# Side-chain swaps in a minibinder against an IrrE N-terminal-like domain-containing protein

Target, an IrrE N-terminal-like domain-containing protein (possibly a single domain of it): MKIPNKVKVGAIDYDVEMKPFIEANGSRNYQGACEYTKTEISILEDISEERKQDTFIHELTHAIFYEAGFEDQDEDVINRIGKVLHQVIEDNDFK

Starting minibinder, 92 residues: GFLDFEELKKVMLKKAKTEKQRKFIKGMLKVIEIPIEVFINMFPEDAEGNEEEVKNALREKFYKELADILLDKFGIDLKKDIEELEKKKKNN

Predicted complex (target, then binder):
Amino acid sequence: MKIPNKVKVGAIDYDVEMKPFIEANGSRNYQGACEYTKTEISILEDISEERKQDTFIHELTHAIFYEAGFEDQDEDVINRIGKVLHQVIEDNDFK
Amino acid sequence: GFLDFEELKKVMLKKAKTEKQRKFIKGMLKVIEIPIEVFINMFPEDAEGNEEEVKNALREKFYKELADILLDKFGIDLKKDIEELEKKKKNN
Repeated sequence: MKIPNKVKVGAIDYDVEMKPFIEANGSRNYQGACEYTKTEISILEDISEERKQDTFIHELTHAIFYEAGFEDQDEDVINRIGKVLHQVIEDNDFK
Repeated sequence: GFLDFEELKKVMLKKAKTEKQRKFIKGMLKVIEIPIEVFINMFPEDAEGNEEEVKNALREKFYKELADILLDKFGIDLKKDIEELEKKKKNN
């Protein structure tokens, strides 16, 4: 999968950027982040392409829930929806 | 064919026992439509000529995952209901 540099989530366009480091909650141990107020998905640039794809899907799924106005963002639910989204993208079986 | 999604929505909401559960289901039903649209916008060539068929195939996968989530989170068991709807979709 080619990671886009912009993705529309609901009515909002999110920028997708590769960054040399990502800081969240006072830590630099994250491979990705979703910043709703900036409409930005950040992905750590010094990781494998496969890891970038996983990170992109995870952060995109957070953006999806946020833009749907879903107040109860359970990480298990996020991960489960994200896995379905990743699978349908990787299968690409709608030819 | 595809699952009768309108009937599945009705069954999900009917089996909810609390307002918290109904609010969660309604929220998730809104959530599910967004990743379908994201896929279509990212890969418009994959939907060329059959967009509704692609959307319904995607929708089926997300609705089934929602059913599993509802079982795990709230004990709402939709397995037999989905089996009944699977039998009805045989009209192609």

The site was a largely helical, hydrophobic surface that included target Ile64, Phe65, Phe70, Ile81, Val84 and Val88, along with charged Asp74 and Arg80. The binder met it mainly through helices 2 and 3. All structures and binding outcomes here were predicted by computation, and none was measured experimentally.

Each mutant carried one swap in the binder and was compared with the template, meaning the best design up to that point.

## 1. Phe24Leu

Phe24Leu scored below the template and was dropped. In binder helix 2, the phenylalanine had rested against target Phe70, which leucine only grazed. The smaller side chain probably could not replace the contact between aromatic rings.

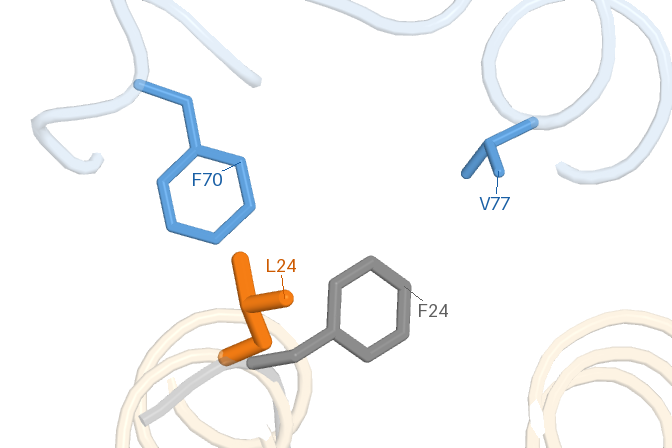
Phe24Leu beside target Phe70 and Val77, with the old side chain in gray, the new one in orange and target residues in blue. Dashes in these pictures mark polar contacts in a single prediction; some don't hold up in repeat predictions, and the text doesn't count them.

## 2. Lys73Tyr

Lys73Tyr was predicted to be neutral, so the template stood. The lysine, in helix 3, had formed a salt bridge with target Asp74. Tyrosine instead hydrogen-bonded to target Asp74 and Asp76 and lay against Val77, apparently an even trade.

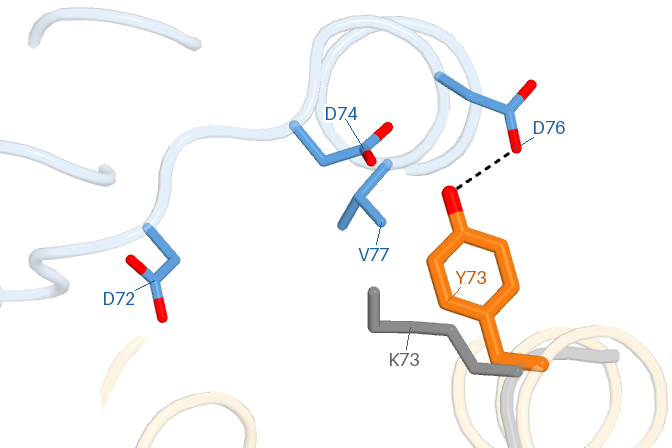
Lys73Tyr with target Asp74, Asp76 and Val77.

## 3. Lys23Ala

Lys23Ala scored level with the template and was not kept. This helix 2 lysine had only brushed target Glu71, and alanine made no lasting contact. The opposite charges had probably met too loosely to contribute much.

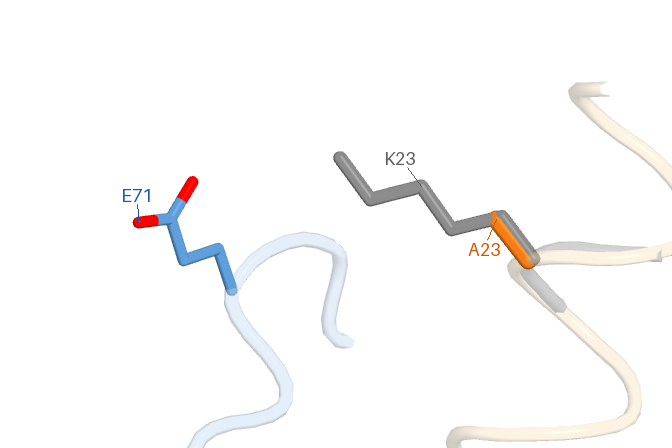
Lys23Ala near target Glu71.

## 4. Asp72Lys

Asp72Lys was expected neither to help nor to hurt, and aspartate stayed. The swap broke a salt bridge from helix 3 to target Arg80 and placed a positive charge near that arginine. Tolerance of this reversal suggested that the pair mattered little, perhaps because solvent screened it.

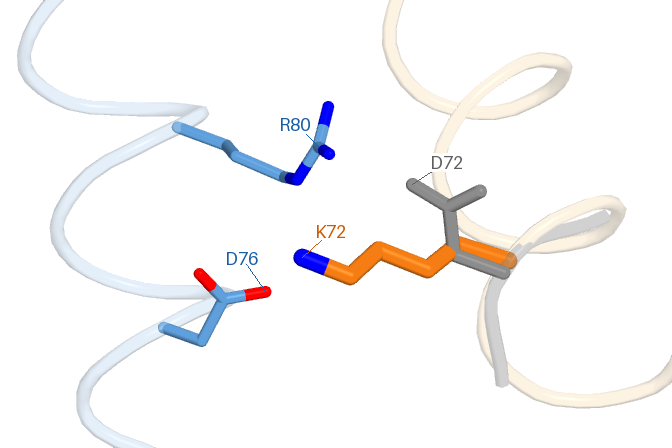
Asp72Lys with target Asp76 and Arg80.

## 5. Phe62Leu

With Phe62Leu the modelled interface deteriorated, and the swap was discarded. From helix 3, both side chains reached target Ile81, Val84 and Leu85, so the partners alone did not explain the loss. Leucine may have filled the space less completely. Other contacts also shifted, with binder Val31 leaving target Ala68.

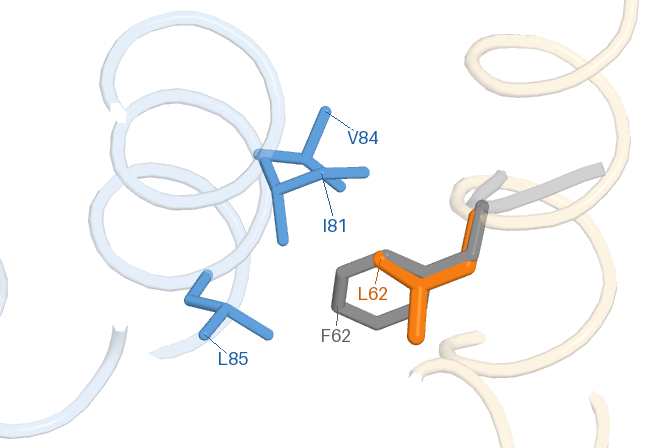
Phe62Leu with target Ile81, Val84 and Leu85.

## 6. Val31Phe

Val31Phe scored far below the template and was rejected. The helix 2 valine had nestled against target Phe65, Ala68 and Phe70. Phenylalanine reached target Ile64 and Ile81 but lost Phe70, while binder Pro35 parted from target Leu85. The ring was probably too bulky to let the helix seat properly.

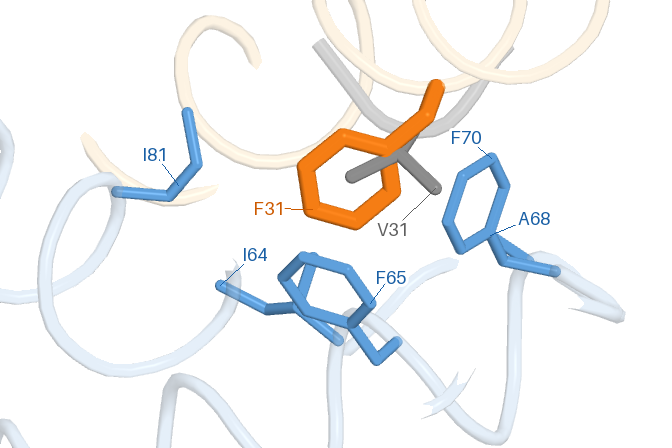
Val31Phe among target Ile64, Phe65, Ala68, Phe70 and Ile81.

## 7. Phe24Met

Phe24Met made no appreciable predicted difference, and phenylalanine remained. Like leucine, methionine only skimmed target Phe70, so weakening that contact was not always costly. Its flexibility may have allowed a compensating adjustment: binder Val31 gained target Ile81 as binder Met28 lost target Val77 and Ile81.

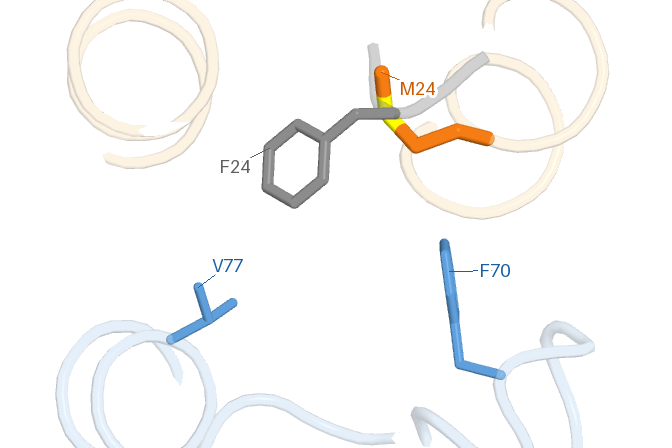
Phe24Met with target Phe70 and Val77.

## 8. Phe39Tyr

With Phe39Tyr the modelled interface improved, and this mutant became the template. The helix 2 ring kept its contacts with target Val88, Ile89 and Phe94 and added a hydrogen bond to target Asn92. The hydroxyl plausibly supplied a polar interaction at the edge of the hydrophobic patch without sacrificing the aromatic fit.

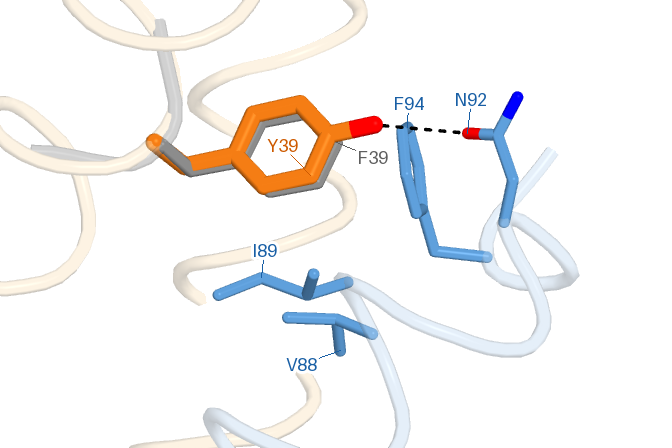
Phe39Tyr with target Val88, Ile89, Asn92 and Phe94.

## 9. Phe43Met

Phe43Met was predicted to be deleterious and was not carried forward. From the loop after helix 2, phenylalanine had leaned on target Ile89, whereas methionine made only glancing contact with target Met1 and Ile89. Binder Val38 also lost target Ile64, suggesting that this end of the helix had loosened.

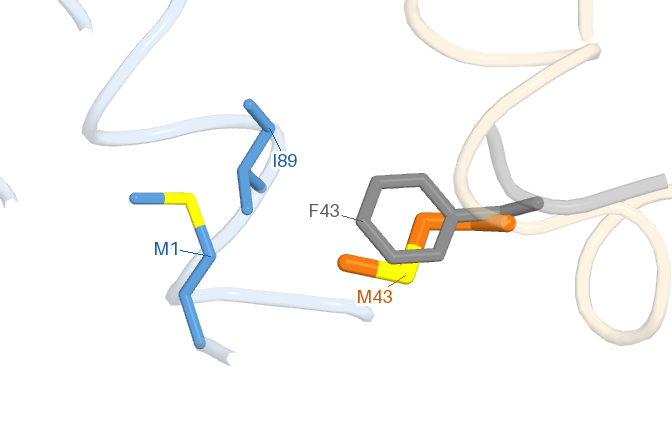
Phe43Met with target Met1 and Ile89.

## 10. Pro35Ile

Pro35Ile scored above the template and was carried forward alongside Tyr39. Proline had touched target Ile64 and Leu85, and isoleucine kept only Ile64. Along helix 2, however, binder Lys30, Ile34 and Met42 gained target Ala68, Glu67 and Phe56, respectively. Proline lacks the backbone amide hydrogen used in helical bonding, so replacing it may have let the whole helix settle more favorably.

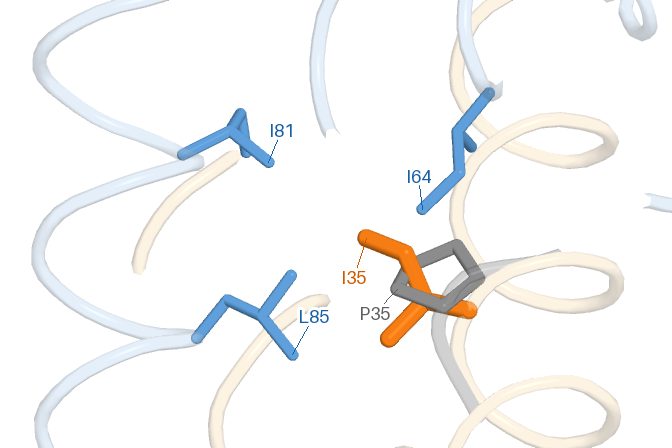
Pro35Ile with target Ile64, Ile81 and Leu85.

## 11. Ile69Trp

Ile69Trp was expected to hurt binding and was set aside. The helix 3 isoleucine had fitted against target Val77, Arg80 and Ile81, of which tryptophan retained only Arg80. Binder Glu65 and Lys73 lost their salt bridges to target Arg80 and Asp74, although the lysine found target Asp76. The large indole probably displaced the helix.

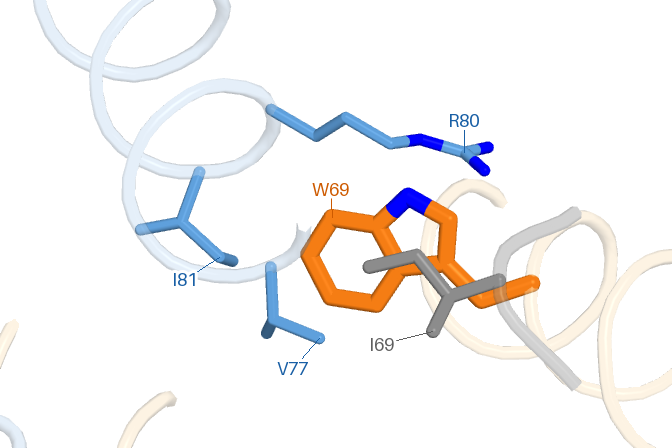
Ile69Trp with target Val77, Arg80 and Ile81.

## 12. Phe62Gln

Phe62Gln scored about the same as the template, which was retained. Glutamine lost target Leu85 but stayed against Ile81 and Val84 and hydrogen-bonded to the Ile81 backbone. That bond, unavailable to a leucine side chain, may have offset the missing ring, though leucine had been tried on an earlier template.

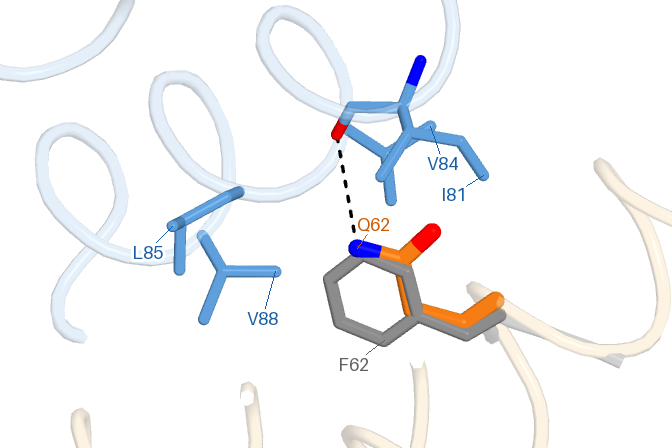
Phe62Gln with target Ile81, Val84, Leu85 and Val88.

## 13. Ile34Met

The prediction for Ile34Met was neutral, and isoleucine was kept. In helix 2, methionine preserved the contacts with target Val9, Glu67 and Ala68 but gave up Ile64. A similarly sized nonpolar side chain apparently covered this patch adequately.

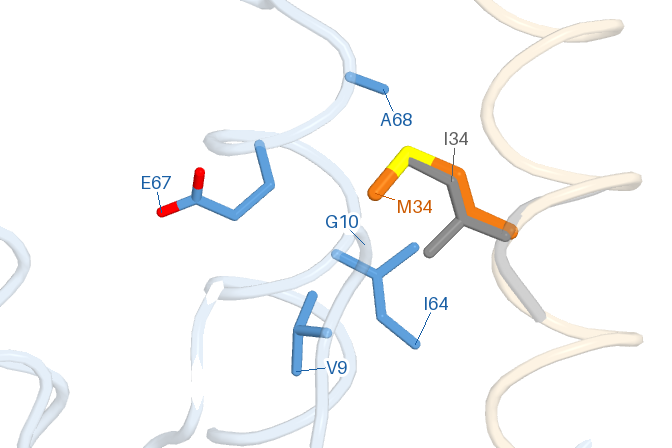
Ile34Met with target Val9, Ile64, Glu67 and Ala68.

## 14. Phe62Tyr

Phe62Tyr left the modelled interface no better or worse and was not adopted. The ring still lay on target Ile81 and Val84, while hydrogen bonds to the target backbone at Ile81 and Leu85 replaced the nonpolar contact with Leu85. These bonds may have just repaid the cost of burying a hydroxyl.

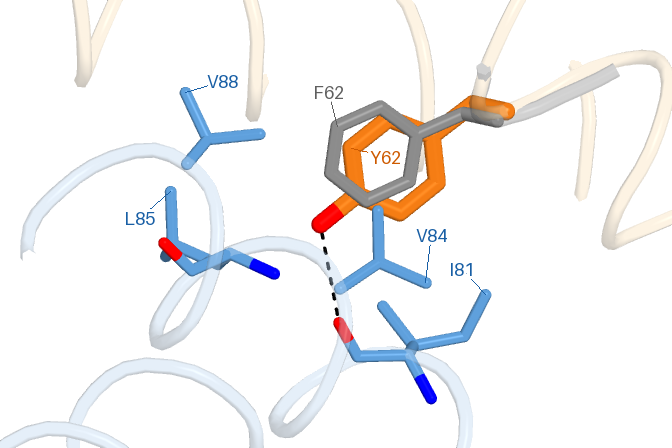
Phe62Tyr with target Ile81, Val84, Leu85 and Val88.

## 15. Asp46Leu

Asp46Leu scored on a par with the template and was not retained. The loop aspartate had formed a salt bridge with target Lys95, whereas leucine rested on target Asn92. The hydrogen bond from binder Tyr39 to target Asn92, absent from this template, reappeared and may have balanced the loss.

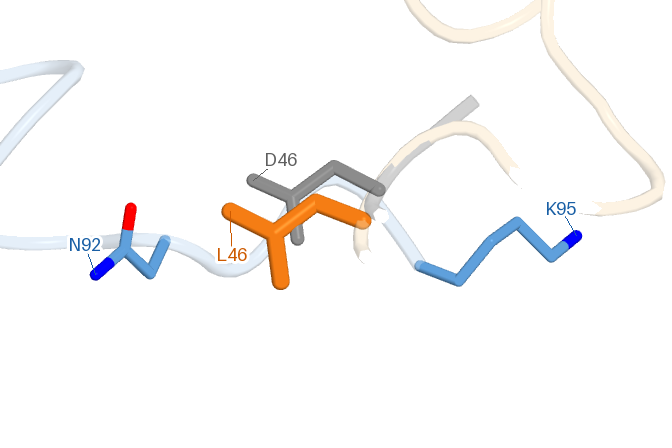
Asp46Leu with target Asn92 and Lys95.

## 16. Phe43Met

On the template containing Ile35, Phe43Met was predicted to be neutral, and phenylalanine stayed. The ring had contacted target Met1 and Ile89, while methionine merely brushed target Lys95. These lost contacts did not explain why the result was milder than in mutant 9. Possibly the altered helix 2 depended less on this loop.

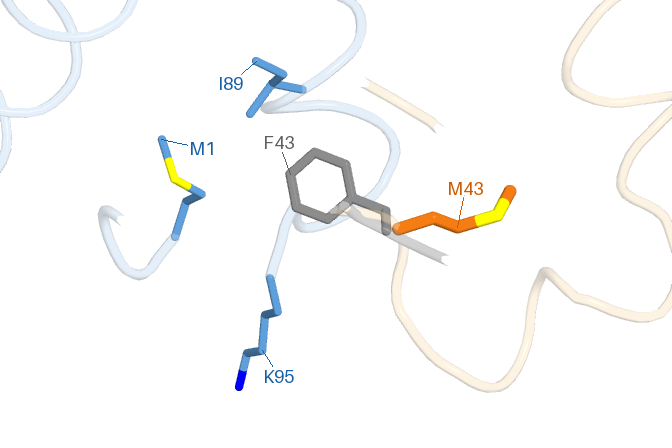
Phe43Met with target Met1, Ile89 and Lys95.

## 17. Met28His

Met28His was expected to have little effect and was left out. In helix 2, histidine kept target Phe65 and Phe70 but lost Val77 and Ile81, and binder Phe24 lost target Phe70 and Val77. New polar links, from binder Tyr39 to target Asn92 and binder Lys73 to target Asp76, may have compensated.

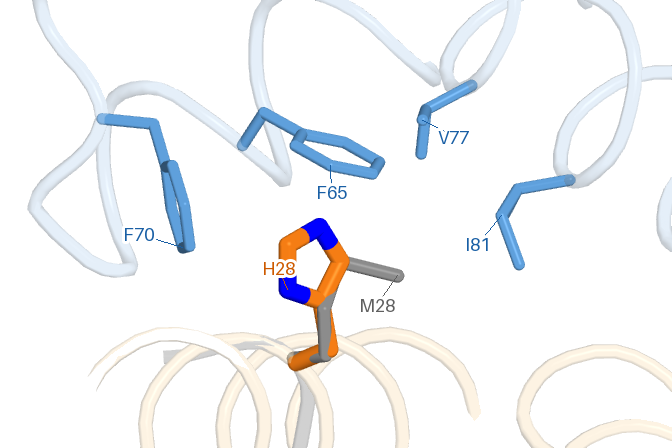
Met28His with target Phe65, Phe70, Val77 and Ile81.

## 18. Lys73Arg

Lys73Arg scored even with the template and did not replace it. Arginine reproduced both the salt bridge to target Asp74 and the contact with target Val77, consistent with two long, positive side chains doing the same job.

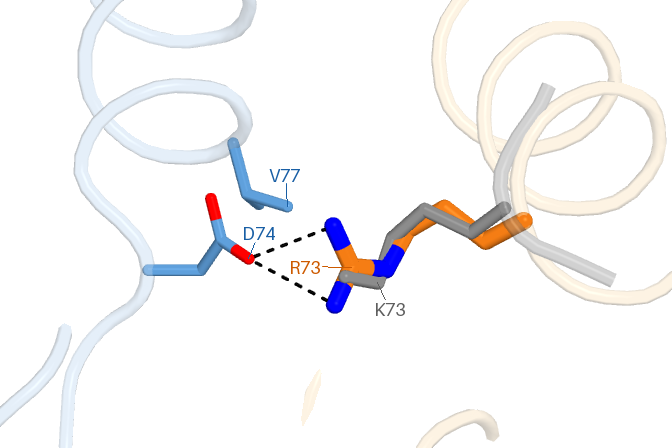
Lys73Arg with target Asp74 and Val77.

## Final design

The best design carried Phe39Tyr/Pro35Ile. It scored far above the starting minibinder, and its interface was predicted with confidence.

Final sequence: GFLDFEELKKVMLKKAKTEKQRKFIKGMLKVIEIIIEVYINMFPEDAEGNEEEVKNALREKFYKELADILLDKFGIDLKKDIEELEKKKKNN

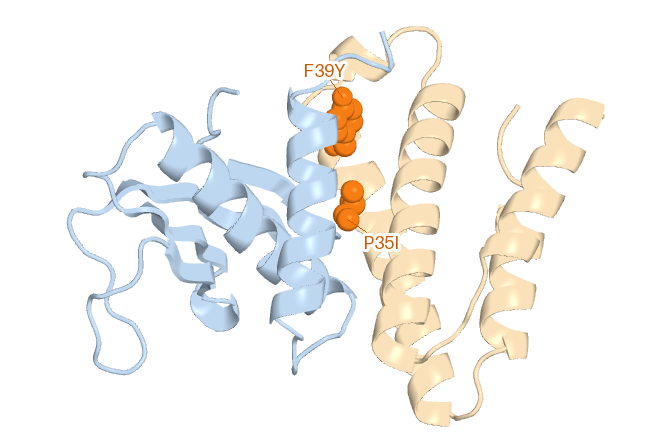
The final complex, with the target in pale blue, the binder in pale orange and the side chains from Phe39Tyr/Pro35Ile as orange spheres.

## What the target wants from a binder

The predictions favored a closely fitted hydrophobic face spread over two helices. On binder helix 2, they preferred a small valine at 31 beside target Phe65, Ala68 and Phe70, and isoleucine over proline at 35 beside target Ile64. At 39 they preferred tyrosine against target Val88, Ile89 and Phe94, although its hydrogen bond to target Asn92 came and went and was missing from the final model. Binder position 24 accepted phenylalanine or methionine.

On binder helix 3, the models favored a compact isoleucine at 69 against target Val77, Arg80 and Ile81. Position 62 accepted phenylalanine, or a tyrosine or glutamine that bonded to the target backbone. Phenylalanine was the safer choice at loop position 43, where the cost of methionine depended on the template. The swaps tried at binder 28 and 34, and at the charged positions 23, 46, 72 and 73, offered no predicted gain.

The predictions argued against bulky aromatics at binder 69 and especially 31, against trimming the rings at 24 or 62 to leucine, and against keeping proline at 35 within the contact helix.